# Mutating a minibinder against a Negativicutes phosphoesterase

The target, a phosphoesterase from Negativicutes (possibly one domain of it): MIIGVMSDSHGDYQAIEKAVKKIGVVDLWLHAGDCCTDAEFLKTLTGIQTIAVAGNCDWPNPQAEVDEFIEADGLKLWLTHGHRYEVKLNTHLLVDSAKQQAVNIAIYGHTHILENRHYGDVLVLNPGSVARPYFGAPSFMKLRIEKQVVTVEVLFLP

The starting binder, 64 residues long: QPEPSMLFVLVLIPGRSLTEEEQAALRREASRYARENGIDEAWVYLPDGRYWYYRDDEWELRRQ

Co-folded model of the target and the binder:
Amino acid sequence: MIIGVMSDSHGDYQAIEKAVKKIGVVDLWLHAGDCCTDAEFLKTLTGIQTIAVAGNCDWPNPQAEVDEFIEADGLKLWLTHGHRYEVKLNTHLLVDSAKQQAVNIAIYGHTHILENRHYGDVLVLNPGSVARPYFGAPSFMKLRIEKQVVTVEVLFLP
Amino acid sequence: QPEPSMLFVLVLIPGRSLTEEEQAALRREASRYARENGIDEAWVYLPDGRYWYYRDDEWELRRQ
Repeated sequence: MIIGVMSDSHGDYQAIEKAVKKIGVVDLWLHAGDCCTDAEFLKTLTGIQTIAVAGNCDWPNPQAEVDEFIEADGLKLWLTHGHRYEVKLNTHLLVDSAKQQAVNIAIYGHTHILENRHYGDVLVLNPGSVARPYFGAPSFMKLRIEKQVVTVEVLFLP
Repeated sequence: QPEPSMLFVLVLIPGRSLTEEEQAALRREASRYARENGIDEAWVYLPDGRYWYYRDDEWELRRQ
């Protein structure tokens, strides 16, 4: 299963279009919030199933849930924005919640900072911001999940 | 100039070591993909915390 992952696009539809062009073919899009309406654009642009979560910019009337769960080849993925877990301070609350929920992969946003790190049996991913990175170039991810092997490709825009 | 992509391969198979053949298959697939896509660096993480590192068409086993 090939999954495109982006976050924190903040209404930058040109950045979304560039990411879609660069990533190639995916089976599913995940959008980690800010804003879930950008995920609606992504779905319309690509015709690909898109799962999004509400970020802090989507309040008070989000068109998306705050958490989404995806299963791929026996792995449980948790998609959340992260703003409810103090992720700008550190990832401890997020990791503890991921372990309590027995997820294999936690995907979050909010910080605009790329992350790919293990915490024991939990893989923690942040695709960074496709539009407004805190450091470096705009970023997003392409996941491949097959036979419980996870391949993470980190991609950048100019 | 855009930054080159990075490739991380993670094996989430609980409860066993990978055979040398399985590790070699993961490395071959990762290096093939990296060459095809202009990726300069790749990591193949093993369940025991070690990893294979790829750069300059070579693999090196490293500790966690």

The site centres on the target's last strand, around V150 to F156. The binder lays its first strand alongside, with backbone hydrogen bonds from M6, F8, L10 and L12 to target V154, V152, V150 and Q148, respectively. Its N-terminal loop lies by target F156, and its first helix reaches V149 and E153.

All structures here are predicted, and every effect on binding is a model's judgement of the interface, not a measurement. Each step mutates the current lead and is compared with it.

## Step 1: E3Q, L12N and Y33E

This trio ranks far worse, and the model finds no reliable pose. Binder L12 had rested against target L75 and V150, a greasy spot ill suited to asparagine. Y33 had hydrogen-bonded to target E153, which glutamate could repel. Both are plausible culprits, but neither is separated from the other or from E3Q.

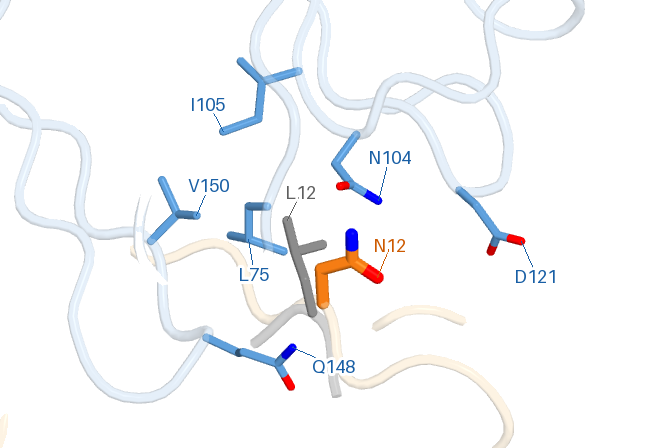
L12N near target L75, I105 and V150, with the old side chain gray, the new one orange and target residues blue. Dashes in these pictures mark polar contacts in a single prediction; some don't hold up in repeat predictions, and the text doesn't count them.

## Step 2: M6D

The mutant is much less likely to bind, by the model, which can no longer place it confidently. Binder M6, in the first strand, had covered target V154 and F156. Aspartate probably fails because it brings a charge to that nonpolar surface and is a poor strand former.

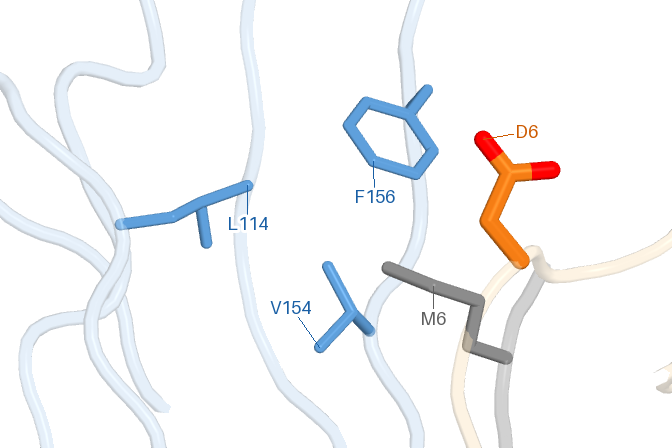
M6D beside target L114, V154 and F156.

## Step 3: M6Y

Tyrosine here ranks worse. It keeps the backbone bond and side-chain contact with target V154 but loses F156, while binder F8 and L12 slip off V154 and V150. The rigid ring may disturb how the strand sits.

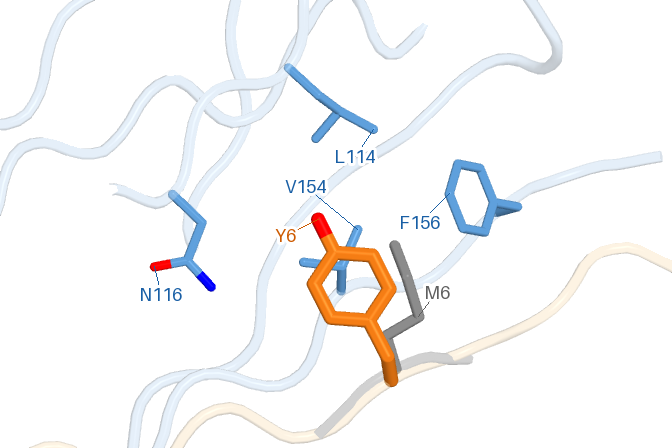
M6Y with target N116, V154 and F156.

## Step 4: E3P

The design is predicted to bind far more tightly and becomes the current lead. Binder E3 touched only target F156; proline adds A137, and neighbouring P2 now settles against F156, L157 and P158. Proline likely stiffens the loop in a useful shape while offering a nonpolar ring in place of a charge.

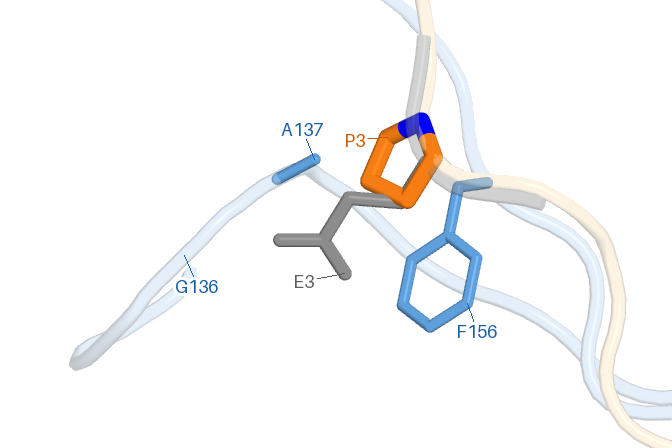
E3P next to target G136, A137 and F156.

## Step 5: M6I

The result ranks worse. Isoleucine holds target F156 and the backbone bond but gives up side-chain contact with V154. Binder S5 gains a hydrogen bond to target E153, yet L12 loses I105 and P14 loses D121. Hydrophobicity alone is evidently insufficient, and branching next to the backbone may fit poorly.

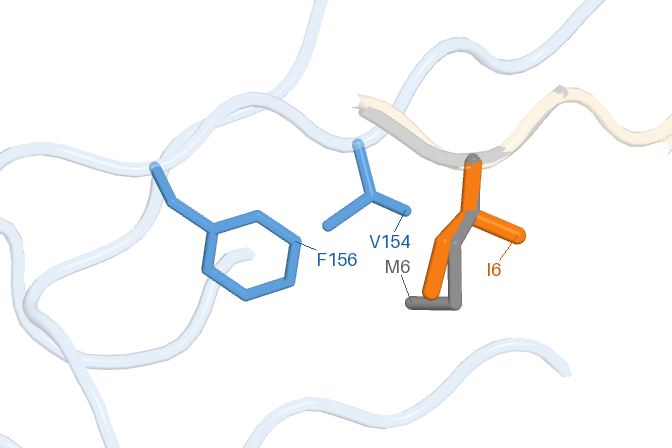
M6I alongside target V154 and F156.

## Step 6: P2M

Predicted binding is far weaker. Methionine still reaches target L157 and P158 but misses F156, and binder S5 comes away from E153. A long, flexible side chain may keep the loop from tucking in closely.

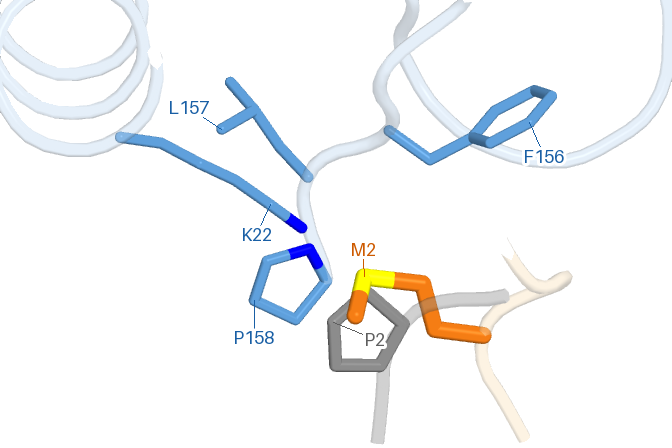
P2M among target K22, F156, L157 and P158.

## Step 7: L10Y

This mutation ranks better and is carried forward. Tyrosine preserves the leucine's contacts with target H118 and L123 and its backbone bond to V150. It adds contact with V152, plus hydrogen bonds to both the side chain and backbone of N116. The gain plausibly comes from a ring that covers nonpolar surface while delivering a hydroxyl to a polar partner.

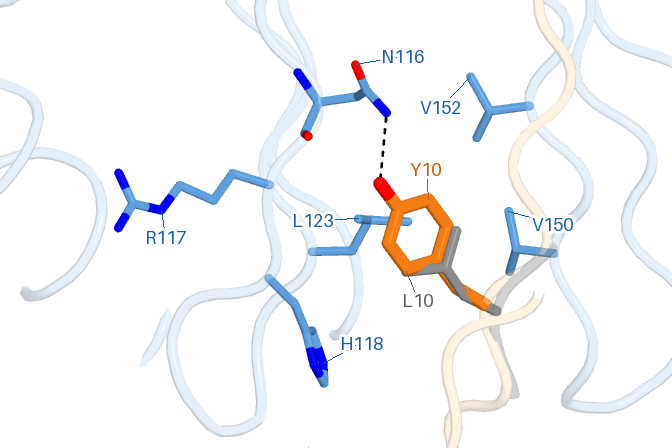
L10Y with target N116, H118, L123 and V152.

## Step 8: S5D

The ranking is about the same, so serine stays. In the binder's loop, S5 lay against target E153. Aspartate makes a salt bridge with K22, touches L155 and hydrogen-bonds to the F156 backbone. However, it puts a negative charge near E153, and binder P2 and P3 lose F156 and A137, respectively. The gains and costs seem to cancel.

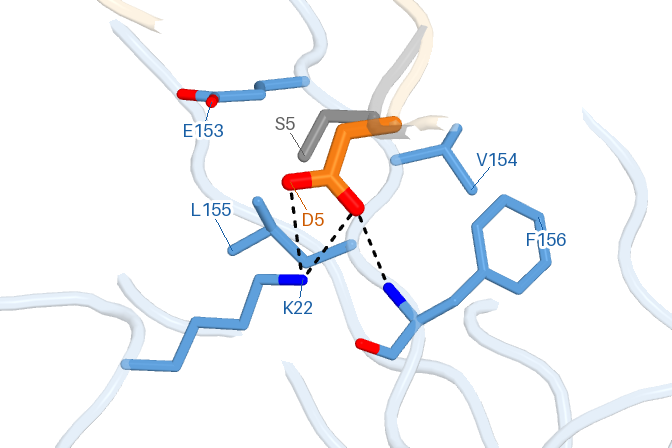
S5D near target K22, E153, L155 and F156.

## Step 9: I13V

Predicted binding hardly changes, and the lead stands. Either side chain in this binder loop touches target Q148, so isoleucine's extra carbon appears to contribute little.

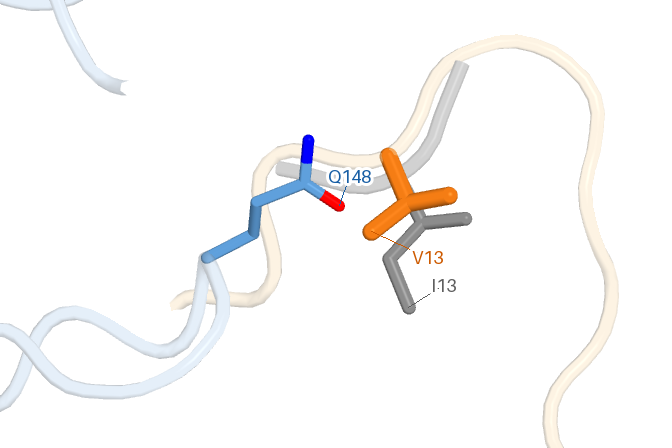
I13V beside target Q148.

## Step 10: P3T, F8Y and Y33H

Together these are predicted to bind more weakly. Threonine loses target A137, and binder P2 lets go of F156, L157 and P158. Y8 keeps the phenylalanine's contacts with N116 and V154, while H33 retains only the hydrogen bond to E153. The loosened loop echoes step 4 in reverse, though the blame cannot be assigned to P3T alone.

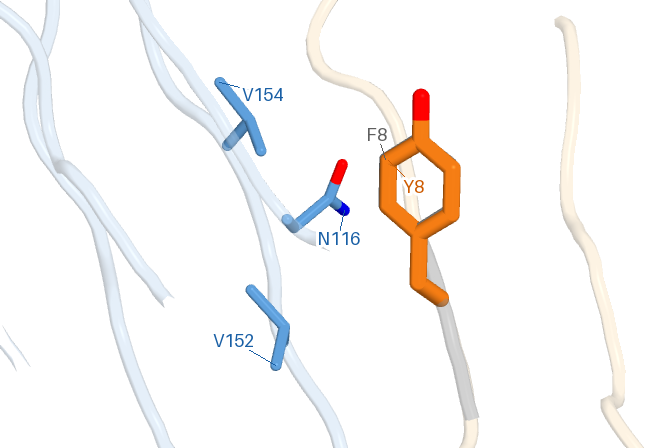
F8Y with target N116, V152 and V154.

## Step 11: S5Y, L7M and L26Y

This combination ranks worse. Binder Y5 adds a hydrogen bond to target E153 and a contact with L155. M7 still meets T151 and E153, and Y26 in the helix still meets V149. Binder P2, though, again loses the target's last three residues, which may outweigh the additions.

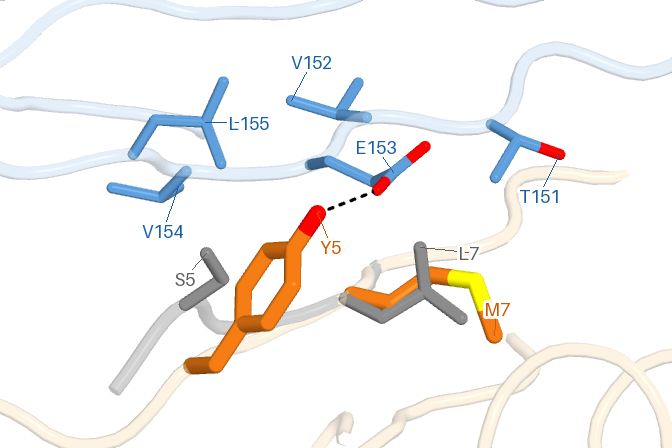
S5Y and L7M along target T151 to L155.

## Step 12: P2A, M6L and L12M

The set is more likely to bind, by the model, and becomes the current lead. Binder A2 keeps all of the proline's partners. L6 retains target F156 and the backbone bond to V154, though not its side-chain contact there, and S5 gains a hydrogen bond to E153.

The largest change is at binder position 12. Leucine in the preceding lead leaned only on target V150, whereas methionine also reaches L75, N104 and L123. Filling that pocket is an appealing explanation, but none of the three mutations is isolated. L6 has the same partners as I6 in step 5, so its contacts say little about its contribution.

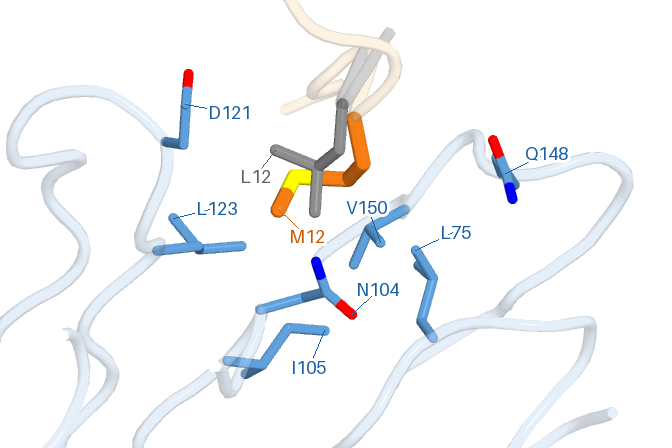
L12M among target L75, N104, L123 and V150.

## Step 13: Q1N

The two designs rank about level, and glutamine is kept. The binder's first residue only grazes target P158 in either form, leaving little to gain or lose.

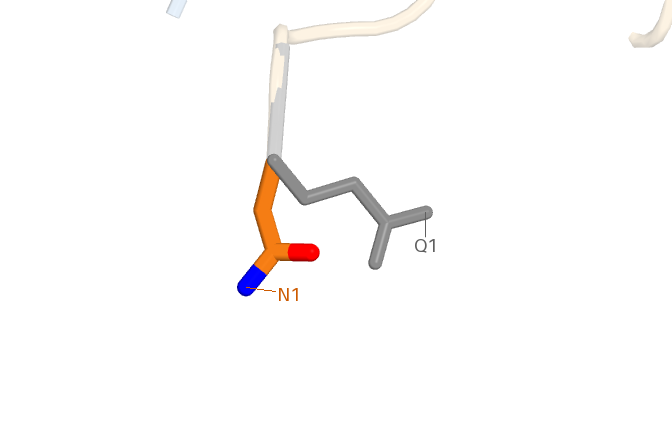
Q1N, with no target residue near enough to be drawn.

## Step 14: Y33W

Predicted binding is essentially unchanged, so the lead keeps tyrosine. Tryptophan maintains the hydrogen bond to target E153 and shifts its packing to R144 and T151. Binder E29 gains a salt bridge with R144, but binder R32 also nears that arginine, and the repulsion may offset the benefit.

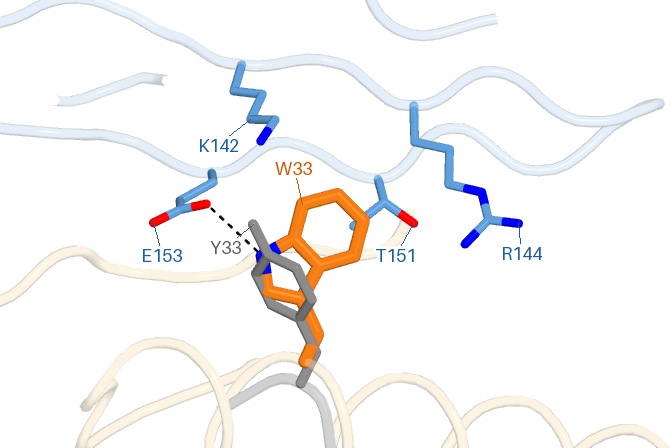
Y33W near target R144, T151 and E153.

## Step 15: M12F

This ranks about the same, and methionine remains. Phenylalanine touches the same target residues, L75, N104, L123 and V150, and keeps the backbone bond to Q148. The pocket seems to accept either large hydrophobic shape.

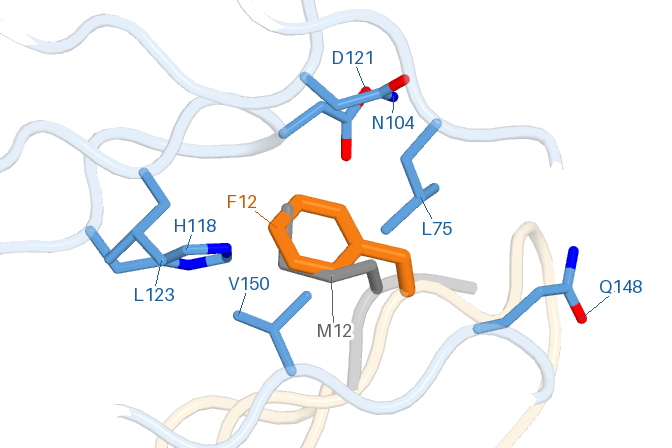
M12F with target L75, N104, L123 and V150.

## Step 16: V9W

The mutant is predicted to bind more weakly. Binder V9, in the paired strand, only brushed target V149, V150 and T151. Tryptophan presses against T151, but binder L7 loses that residue and L26 loses V149. The bulky ring probably crowds its neighbours off the target.

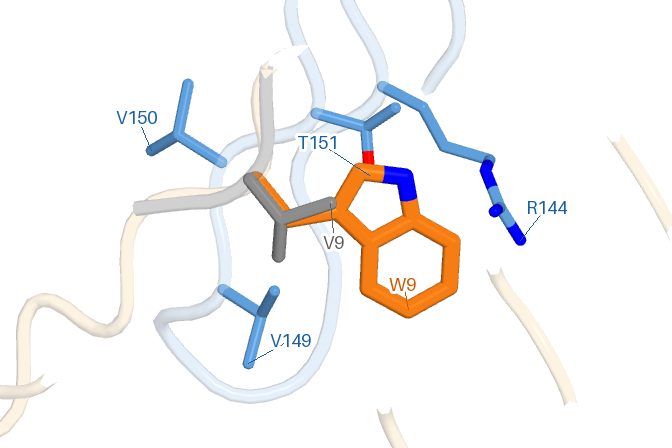
V9W beside target V149, V150 and T151.

## Step 17: A2P, P3E and L6M

Restoring these three starting residues ranks worse. Binder M6 regains side-chain contact with target V154, but E3 lacks A137, and P2 leaves the target's C-terminus and merely skims K22. This again suggests that P3 organizes the loop, although the mutations are not separated.

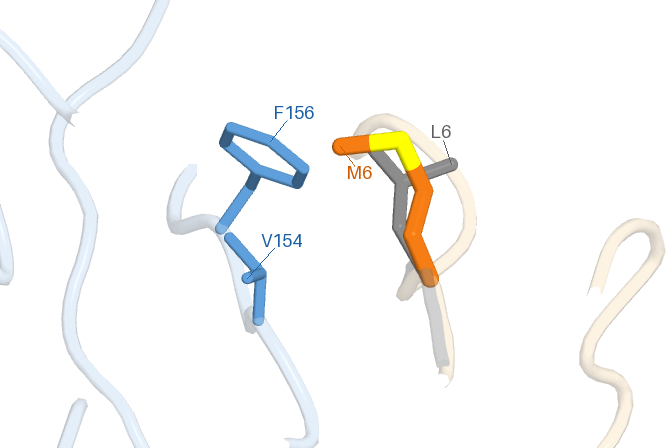
L6M against target V154 and F156.

## Step 18: L7M, V9S and I13L

The design ranks far worse, with no dependable pose to inspect. Binder L7 had contacted target T151 and E153, and I13 had contacted Q148. Both are swapped conservatively, whereas V9S replaces a strong strand former with a small polar residue. It might destabilize the paired strand, but that is only an inference.

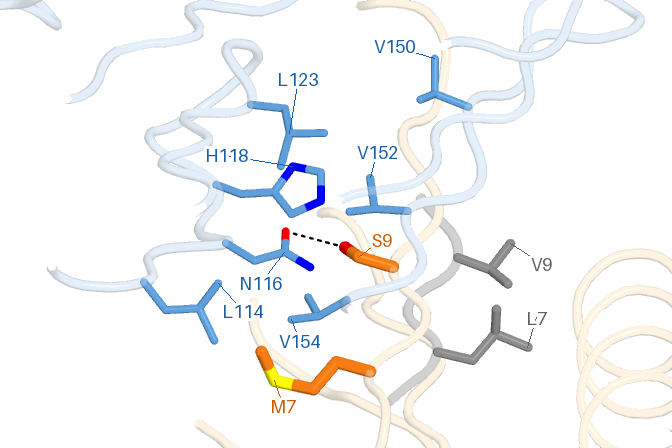
L7M and V9S with target residues including V150, V152 and V154.

## What this target wants from a binder

The best design overall comes from step 12 and carries P2A, E3P, M6L, L10Y and L12M. It ranks far better than the start, and the model is confident in its interface.

Its sequence: QAPPSLLFVYVMIPGRSLTEEEQAALRREASRYARENGIDEAWVYLPDGRYWYYRDDEWELRRQ

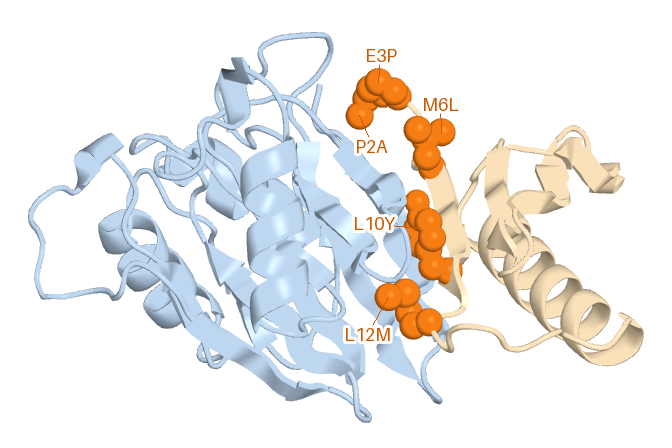
The final complex, with the target pale blue, the binder pale orange and side chains that differ from the start as orange spheres.

The predictions favor a binder strand that pairs with the target's edge through positions 6, 8, 10 and 12. They favor leucine or methionine at 6 by target F156, with phenylalanine retained at 8 against V154. Tyrosine at 10 combines packing with hydrogen bonds to target N116, and methionine or phenylalanine at 12 fills the pocket by L75, L123 and V150.

In the N-terminal loop, the model prefers proline at 3 beside a compact alanine or proline at 2, hugging the target's C-terminus. In the helix, tyrosine or tryptophan at 33 supplies a hydrogen bond to target E153. Conservative swaps at 1 and 13 make little difference on their own.

The predictions argue against aspartate, tyrosine or isoleucine at 6, methionine at 2 and tryptophan at 9. Small polar residues at 9 or 12 and glutamate at 33 are also suspect, though they appear only in combinations. Be wary of any new contact that comes at the cost of the loop's hold on target F156 to P158.